A minibinder for a SET domain-containing protein from Miridae

Target sequence: MSARRSARADFPDPYDHPDGVDCVYIRSSISGDDEMYDVRCSCSSDSPCVDDSCPCVAVSSANYSDGKLIKAKLTESNSSVFECSANCSCEDCQNSLTQKGPSKCLRIAHLGPKGYGVLADDDIAEGSYVCEYAGEILADGSSTADWRYVVTLNETTSDGRQTATFIDASRFGNVGRYLNHSCSPNCALVPVRYEQVAPKVGIFAIRDVRRGEEVCYSYGAGAPSSTPCLCGSATCRLFLPAGGFAKND

Starting binder sequence: EKYEAILDSLEQLGYLFSLIFRSIKKAFEAKKSGDAVKFSFFIKKIKDLHDAVKQNLERLEPLYN

In silico complex, binder last:
Amino acid sequence: MSARRSARADFPDPYDHPDGVDCVYIRSSISGDDEMYDVRCSCSSDSPCVDDSCPCVAVSSANYSDGKLIKAKLTESNSSVFECSANCSCEDCQNSLTQKGPSKCLRIAHLGPKGYGVLADDDIAEGSYVCEYAGEILADGSSTADWRYVVTLNETTSDGRQTATFIDASRFGNVGRYLNHSCSPNCALVPVRYEQVAPKVGIFAIRDVRRGEEVCYSYGAGAPSSTPCLCGSATCRLFLPAGGFAKND
Amino acid sequence: EKYEAILDSLEQLGYLFSLIFRSIKKAFEAKKSGDAVKFSFFIKKIKDLHDAVKQNLERLEPLYN
Repeated sequence: MSARRSARADFPDPYDHPDGVDCVYIRSSISGDDEMYDVRCSCSSDSPCVDDSCPCVAVSSANYSDGKLIKAKLTESNSSVFECSANCSCEDCQNSLTQKGPSKCLRIAHLGPKGYGVLADDDIAEGSYVCEYAGEILADGSSTADWRYVVTLNETTSDGRQTATFIDASRFGNVGRYLNHSCSPNCALVPVRYEQVAPKVGIFAIRDVRRGEEVCYSYGAGAPSSTPCLCGSATCRLFLPAGGFAKND
Repeated sequence: EKYEAILDSLEQLGYLFSLIFRSIKKAFEAKKSGDAVKFSFFIKKIKDLHDAVKQNLERLEPLYN
């Protein structure tokens, strides 16, 4: 019934970049930082990594219920997820959702003035894992030539320190690089960790997404930039947040 | 324009190879220390990076034709 999971790249990823896009497709973020966690569990199928009796779950507290991110983490501004990994010998694990790969309900489509975006090809329920925002995790002090595809992951450590991780999908990216901004988003970004200390960015549905609806998240809450926002929502702020850029390959 | 794409691809290859070589070194260290989990992790990382190298080479080849 249960099997030991591979550390990387076992999950299906049916997506690829549209023709003409100058980007290398990667399934998960690449990093030069190789620091790894040593946390592991051996939970049985009687308690399959669902509560704090699992050492991995205890790192971030409970993540999932019924294969979906719990509501507390959908609405919490500083949510994080620590999953079980190849270090674990757990059975029927319920704490490795993002390692199962992206939703198969996504379609990369050209949306005219917005450039590419992602549409739902079937309904996506609230709390569902959508995909990773995969890219190159930038080293300290490095810079990027193209901020259009950089996600900034801001976190507060348990001792109150602020940290920022920059994930650059301009040269190396997955389906996640095509998600556009919305002022009324249906997805949110959540830091996910399970092997590397460096975080991955998981994209989760924060409400039900209907077939045909664009899958989107908020680029941030900063002051308006000069770049027009084309999200079309009734509550549109008319401009992308500061540091936000149109994604148009 | 064509030359810019070639230069970008060569820079990306250099980056990918630097990660591959570092990962080979880390896999070797893990094997020596008996850390099977780390060994497996870096072997799979090398495989993923190799796939990215293949994609990069496939994009580069038509630019020379």

Every structure and binding outcome described here was computed, and none was measured.

1. For the V37Q/A52F candidate, the interface was predicted to bind worse than that of the parent sequence. Both positions lay on the binder's second helix. Q37 kept the valine's packing against target N87 and added a hydrogen bond to its backbone, while F52 reached target I26 and I30 where the alanine had only grazed V24. These added contacts did not explain the decline, and both mutations were dropped.

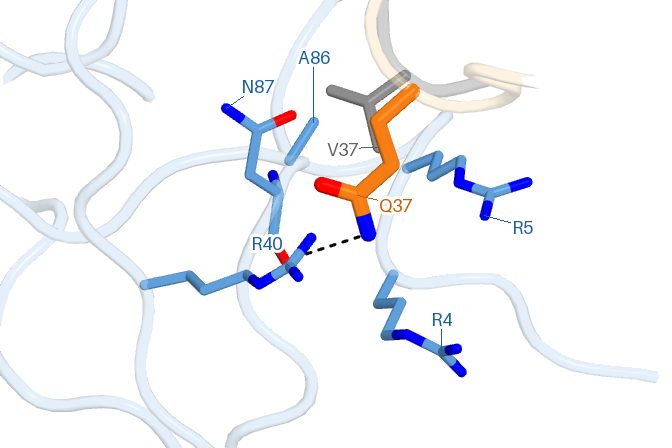
V37Q near target R40, A86 and N87, with the old side chain in gray, the new one in orange and target residues in blue. Throughout, dashed lines are the polar contacts of just the one model drawn; the discussion ignores those that don't recur across predictions.

2. F42L made the binder's predicted grip on the target weaker. On the second helix, F42 had rested against target D34 and M36, whereas leucine reached only D34. A new salt bridge from binder K26 to target D34 did not compensate. This stretch of target loop may prefer a broad aromatic ring to a smaller, branched side chain, and the phenylalanine stayed.

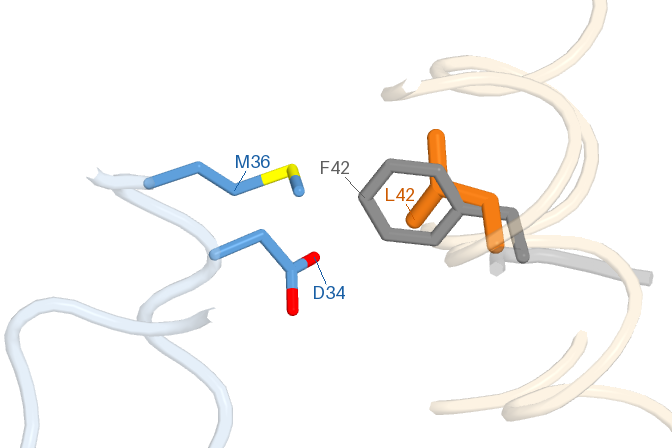
F42L beside target D34 and M36.

3. With R59K, the binder was expected to bind about as well as the parent sequence. Near the end of the second helix, lysine preserved the salt bridge to target D22, though it lost the arginine's packing against that residue. Either basic side chain apparently served here, and R59 was retained.

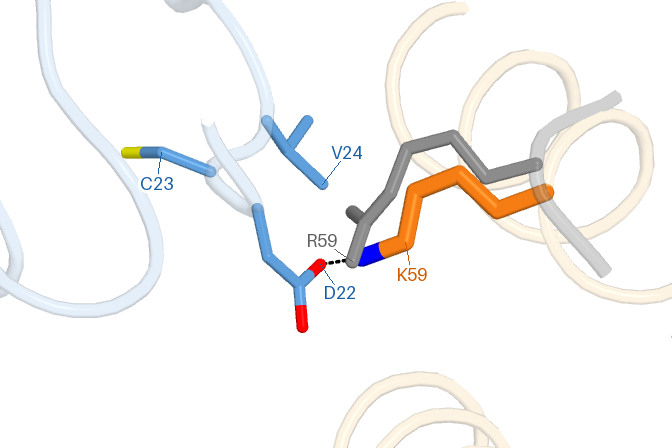
R59K with target D22, C23 and V24.

4. For L16F/K44I, predicted affinity fell far below that of the parent sequence. L16, on the first helix, had packed against target F172, and K44, on the second, against target R8. The candidate could not be placed reliably on the target, so its contacts were unknown. A bulkier ring at 16 or a branched hydrophobic residue at 44 could have been responsible, and neither was kept.

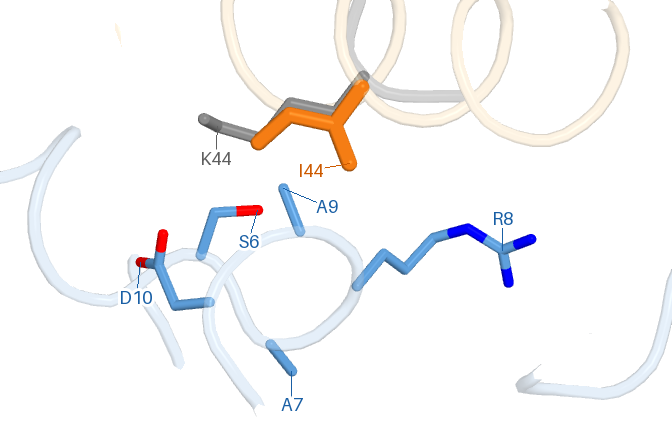
K44I alongside target residues S6 through D10.

5. L16Y/R59D was evaluated next and hurt predicted binding severely, leaving no trustworthy model of the complex. Tyrosine again put a ring where binder L16 had met target F172, and aspartate replaced the salt-bridge partner of target D22 with a like charge. Crowding and repulsion were both plausible, but their effects could not be separated. The parent sequence stood.

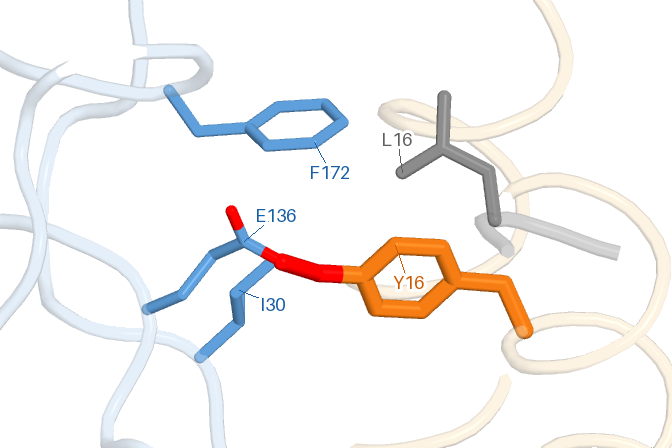
L16Y with target I30, E136 and F172.

6. Following K44Q, the binder was predicted to hold the target about as tightly as before. The lysine had lain against target R8, and the glutamine lay against neighboring A9. A positive charge at 44 thus seemed dispensable in this pose, but removing it brought no gain, and the mutation was not adopted.

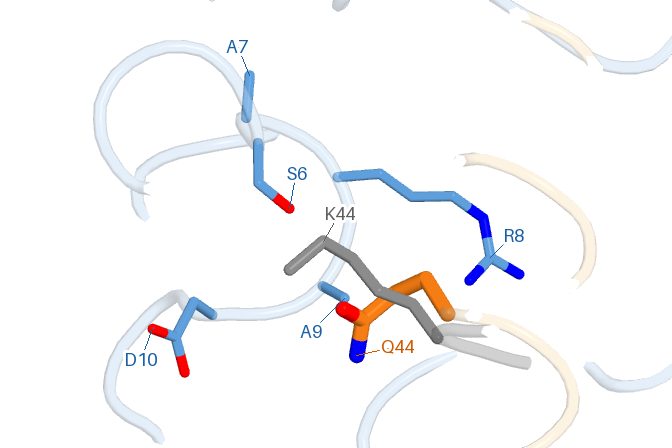
K44Q alongside target residues S6 through D10.

7. For L19F/L49E, the modelled interface was far worse, and no dependable pose emerged. Binder L19 had packed on target I30 from the first helix, while L49 brushed the same residue from the second. Enlarging one leucine and charging the other may have spoiled this hydrophobic patch or the packing between the helices. Both leucines stayed.

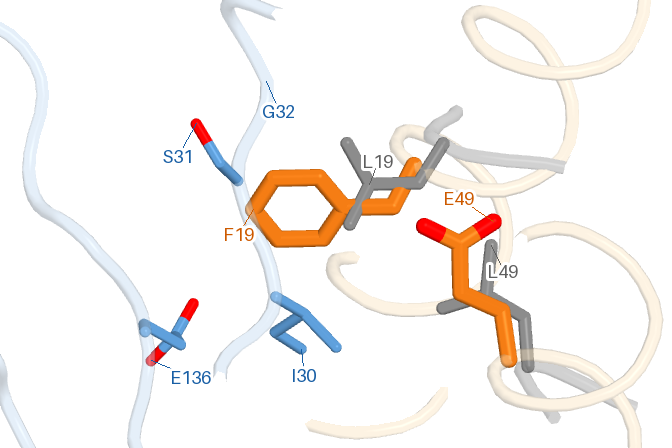
L19F/L49E near target I30, S31, G32 and E136.

8. K26R/A52F gave a binder predicted to bind less well. Arginine at 26, on the first helix, made only glancing contact with target D34, as lysine had. F52 again packed against target I26 and I30, while binder Q55 lost its packing on target Y25. A52F had now appeared in two weaker candidates, suggesting that the ring fitted poorly despite its contacts, although it was never tested alone. Neither mutation was kept.

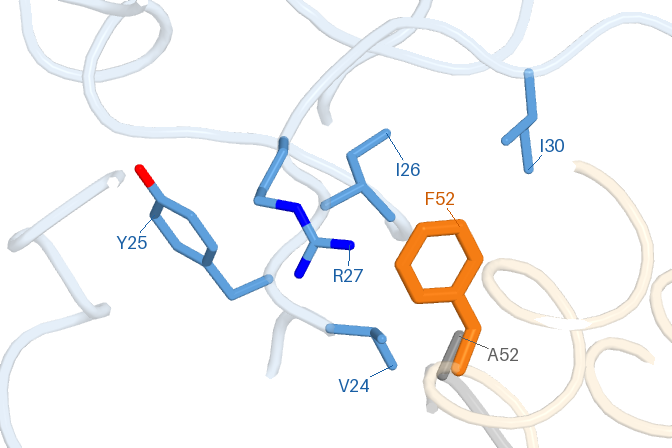
A52F with target V24, Y25, I26, R27 and I30.

9. With V37E/F42L/K45E/Q55S, binding was expected to be far worse, and the binder found no convincing position. All these mutations altered contacts of the second helix. In the parent sequence, V37 had packed on target N87, F42 on D34 and M36, K45 had paired with D34 and the S31 backbone, and Q55 had hydrogen-bonded to the Y25 backbone. Reversing the charge opposite target D34 probably hurt, and F42L had already been unfavorable alone. The set was discarded.

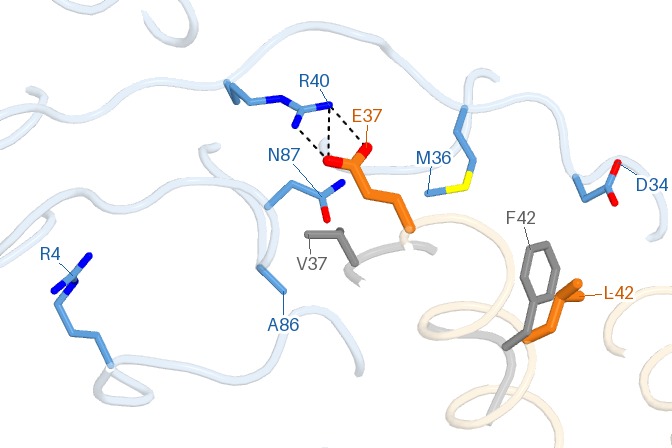
V37E/F42L with target D34, M36, R40 and N87.

10. For R22K, predicted affinity improved on the parent sequence. On the first helix, the arginine had both packed against target G32 and hydrogen-bonded to its backbone, and lysine retained just the hydrogen bond. The contacts offered no clear reason for the gain, though a slimmer side chain may have sat more easily against this loop. R22K was carried forward.

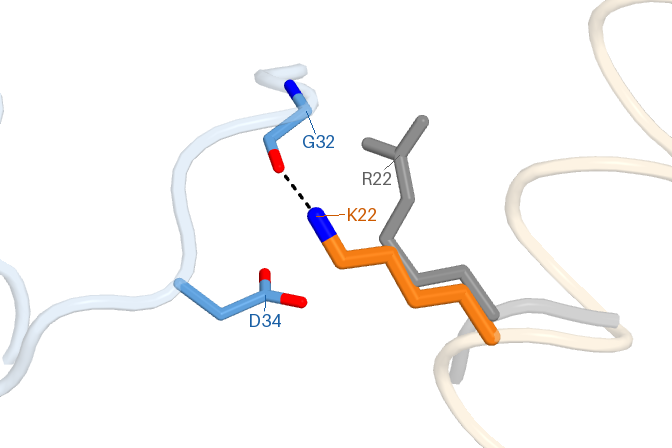
R22K beside target G32 and D34.

11. F41K/N56E hurt predicted binding greatly, and no reliable complex was obtained. Binder F41 had packed against target M36, E195 and Q196, whereas N56 had scarcely reached target V24. Losing the ring seemed the likelier cause, since lysine could not offer the same flat surface, but the new charge at 56 may also have contributed. Both mutations were dropped.

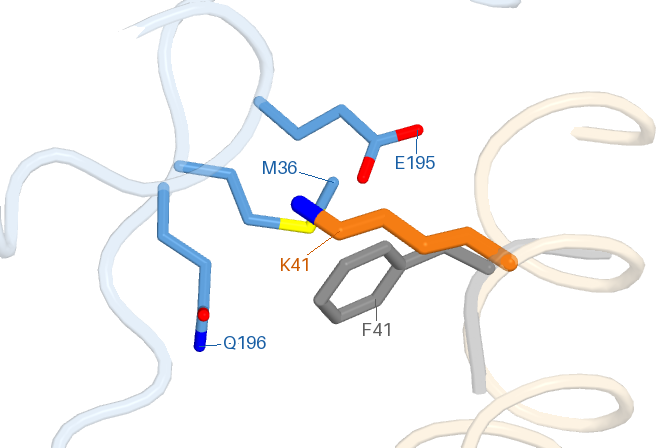
F41K, laid onto the pose of the parent sequence, with target M36, E195 and Q196.

12. Following S23K/F42Y/K44R/P62K, the binder was predicted to bind more tightly, in a shifted pose. On the first helix, S23 had made no lasting contact, but K23 formed a salt bridge with target D34 and hydrogen bonds to the S31 and G32 backbone. It effectively took over from binder K45, which lost its bonds to S31 and D34. Y42 exchanged the phenylalanine's packing on target D34 and M36 for a hydrogen bond to the D34 backbone. Position 44 left target A9, and its arginine packed on A86, hydrogen-bonded to N87 and paired with E195. Position 62 stayed off the interface, and binder D48 lost a salt bridge to target R27. Basic side chains plausibly suited these acidic loops, although no single mutation could be credited. The whole set entered the parent sequence.

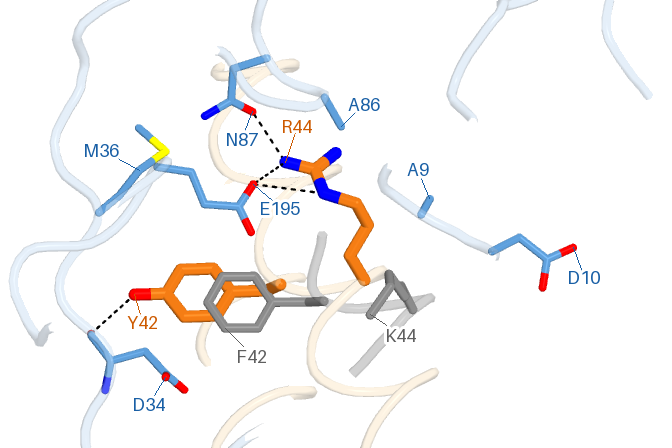
K44R/F42Y with target A9, D34, M36, A86, N87 and E195.

13. For Y15E/R59M, the interface was predicted to bind much as the parent sequence did. Y15, on the first helix, had hydrogen-bonded to target E136 and packed against E136 and F172. Glutamate sat near the like charge of E136 but gained a salt bridge to target R171. M59 gave up the salt bridge to target D22 and only skimmed that loop. The new pairing may have offset the losses, or the original contacts may have mattered little. Neither mutation was adopted.

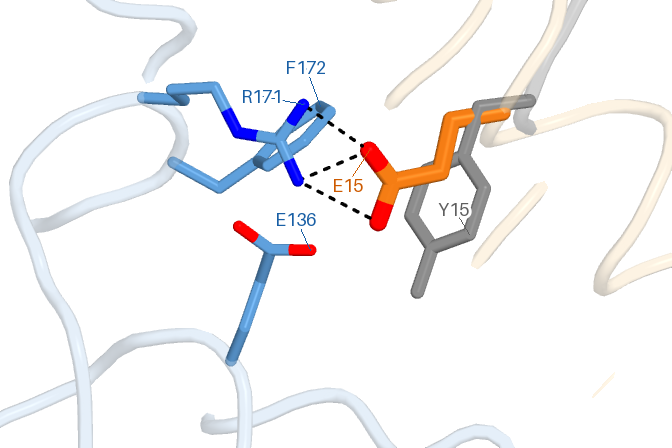
Y15E with target E136, R171 and F172.

14. Q55N/K62R made the binder bind better in the prediction. In the current parent sequence, Q55 made only marginal contact with target V24 and Y25. The shorter asparagine packed against Y25 and hydrogen-bonded to its backbone, restoring interactions that glutamine had made in the starting pose. Position 62 still made no consistent contact, so N55 was the more likely contributor, though it was not tested alone. Both mutations were carried forward.

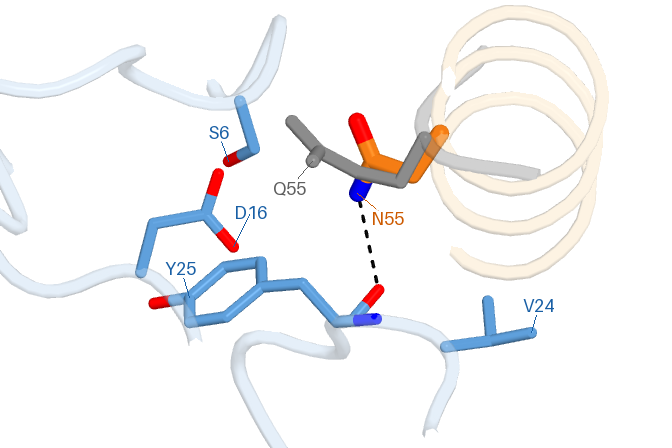
Q55N near target V24 and Y25.

15. With D8E/F41W/R59S/R62Q, the binder was expected to bind worse. Binder E8 remained near the like charge of target D22, S59 lost the arginine's packing and salt bridge there, and Q62 stayed clear of the target. W41 kept the phenylalanine's contacts and added target E35, but binder Y42 lost its hydrogen bond to D34 and R44 its packing on A86, even as K45 regained a salt bridge to D34. The larger ring may have displaced its neighbors, although the other mutations clouded that reading. None was kept.

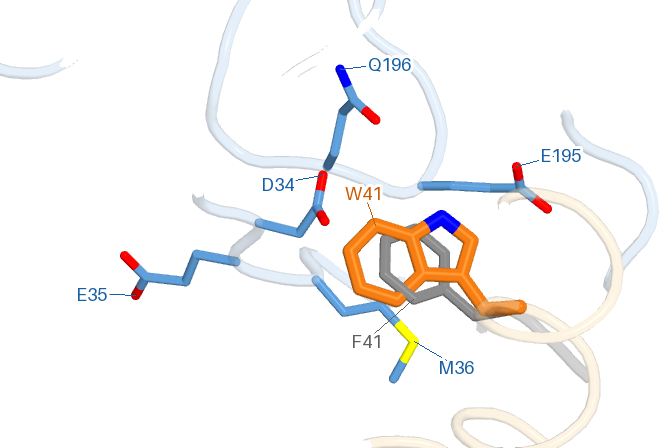
W41 of the F41W mutation with target D34, E35, M36, E195 and Q196.

16. For Y15N/V37E, predicted affinity declined from the parent sequence. N15 gave up the tyrosine's contacts with target E136 and F172 and barely reached R171, lacking the salt bridge that glutamate had made. V37 had packed against target M36, R40 and N87. E37 paired with R40 but lost the other packing and approached the like charge of target D38. Either mutation could have caused the decline, and both were dropped.

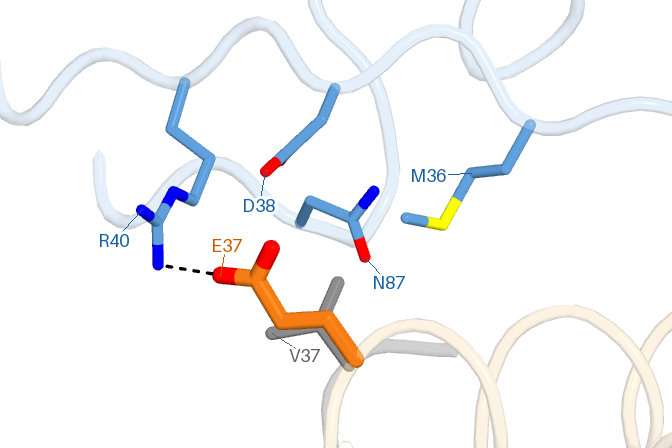
V37E with target M36, D38, R40 and N87.

The best design was candidate 14, which carried R22K/S23K/F42Y/K44R/Q55N/P62R relative to the start. It was predicted to bind far better than the starting binder, with a confidently modelled interface.

Final binder sequence: EKYEAILDSLEQLGYLFSLIFKKIKKAFEAKKSGDAVKFSFYIRKIKDLHDAVKNNLERLERLYN

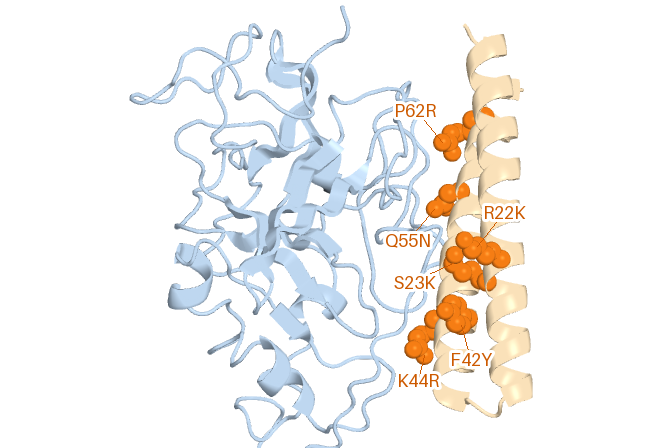
The final complex, with the target in pale blue, the binder in pale orange and side chains that differ from the start as orange spheres.

The predictions favored a binder that met the target's acidic loops with basic side chains: K22 and K23 at target S31 through D34, and R44 and K45 at E195. They also favored hydrogen bonds to the target backbone, from Y42 to D34 and from N55 to Y25. The best design kept F41 against target M36, E195 and Q196, with V37 nearby, and Y15 and L16 against target F172. Binder R59 paired with target D22, but lysine served equally well, and Y15E/R59M was tolerated.

The predictions disfavored leucine at binder position 42. Candidates also fared worse with aromatic residues at 16, 19 or 52, glutamine or glutamate at 37, lysine or tryptophan at 41, isoleucine at 44, or acidic residues at 45, 49, 56 or 59, although each of these came with other mutations. Extra contacts from a larger hydrophobic side chain were no assurance of better predicted binding.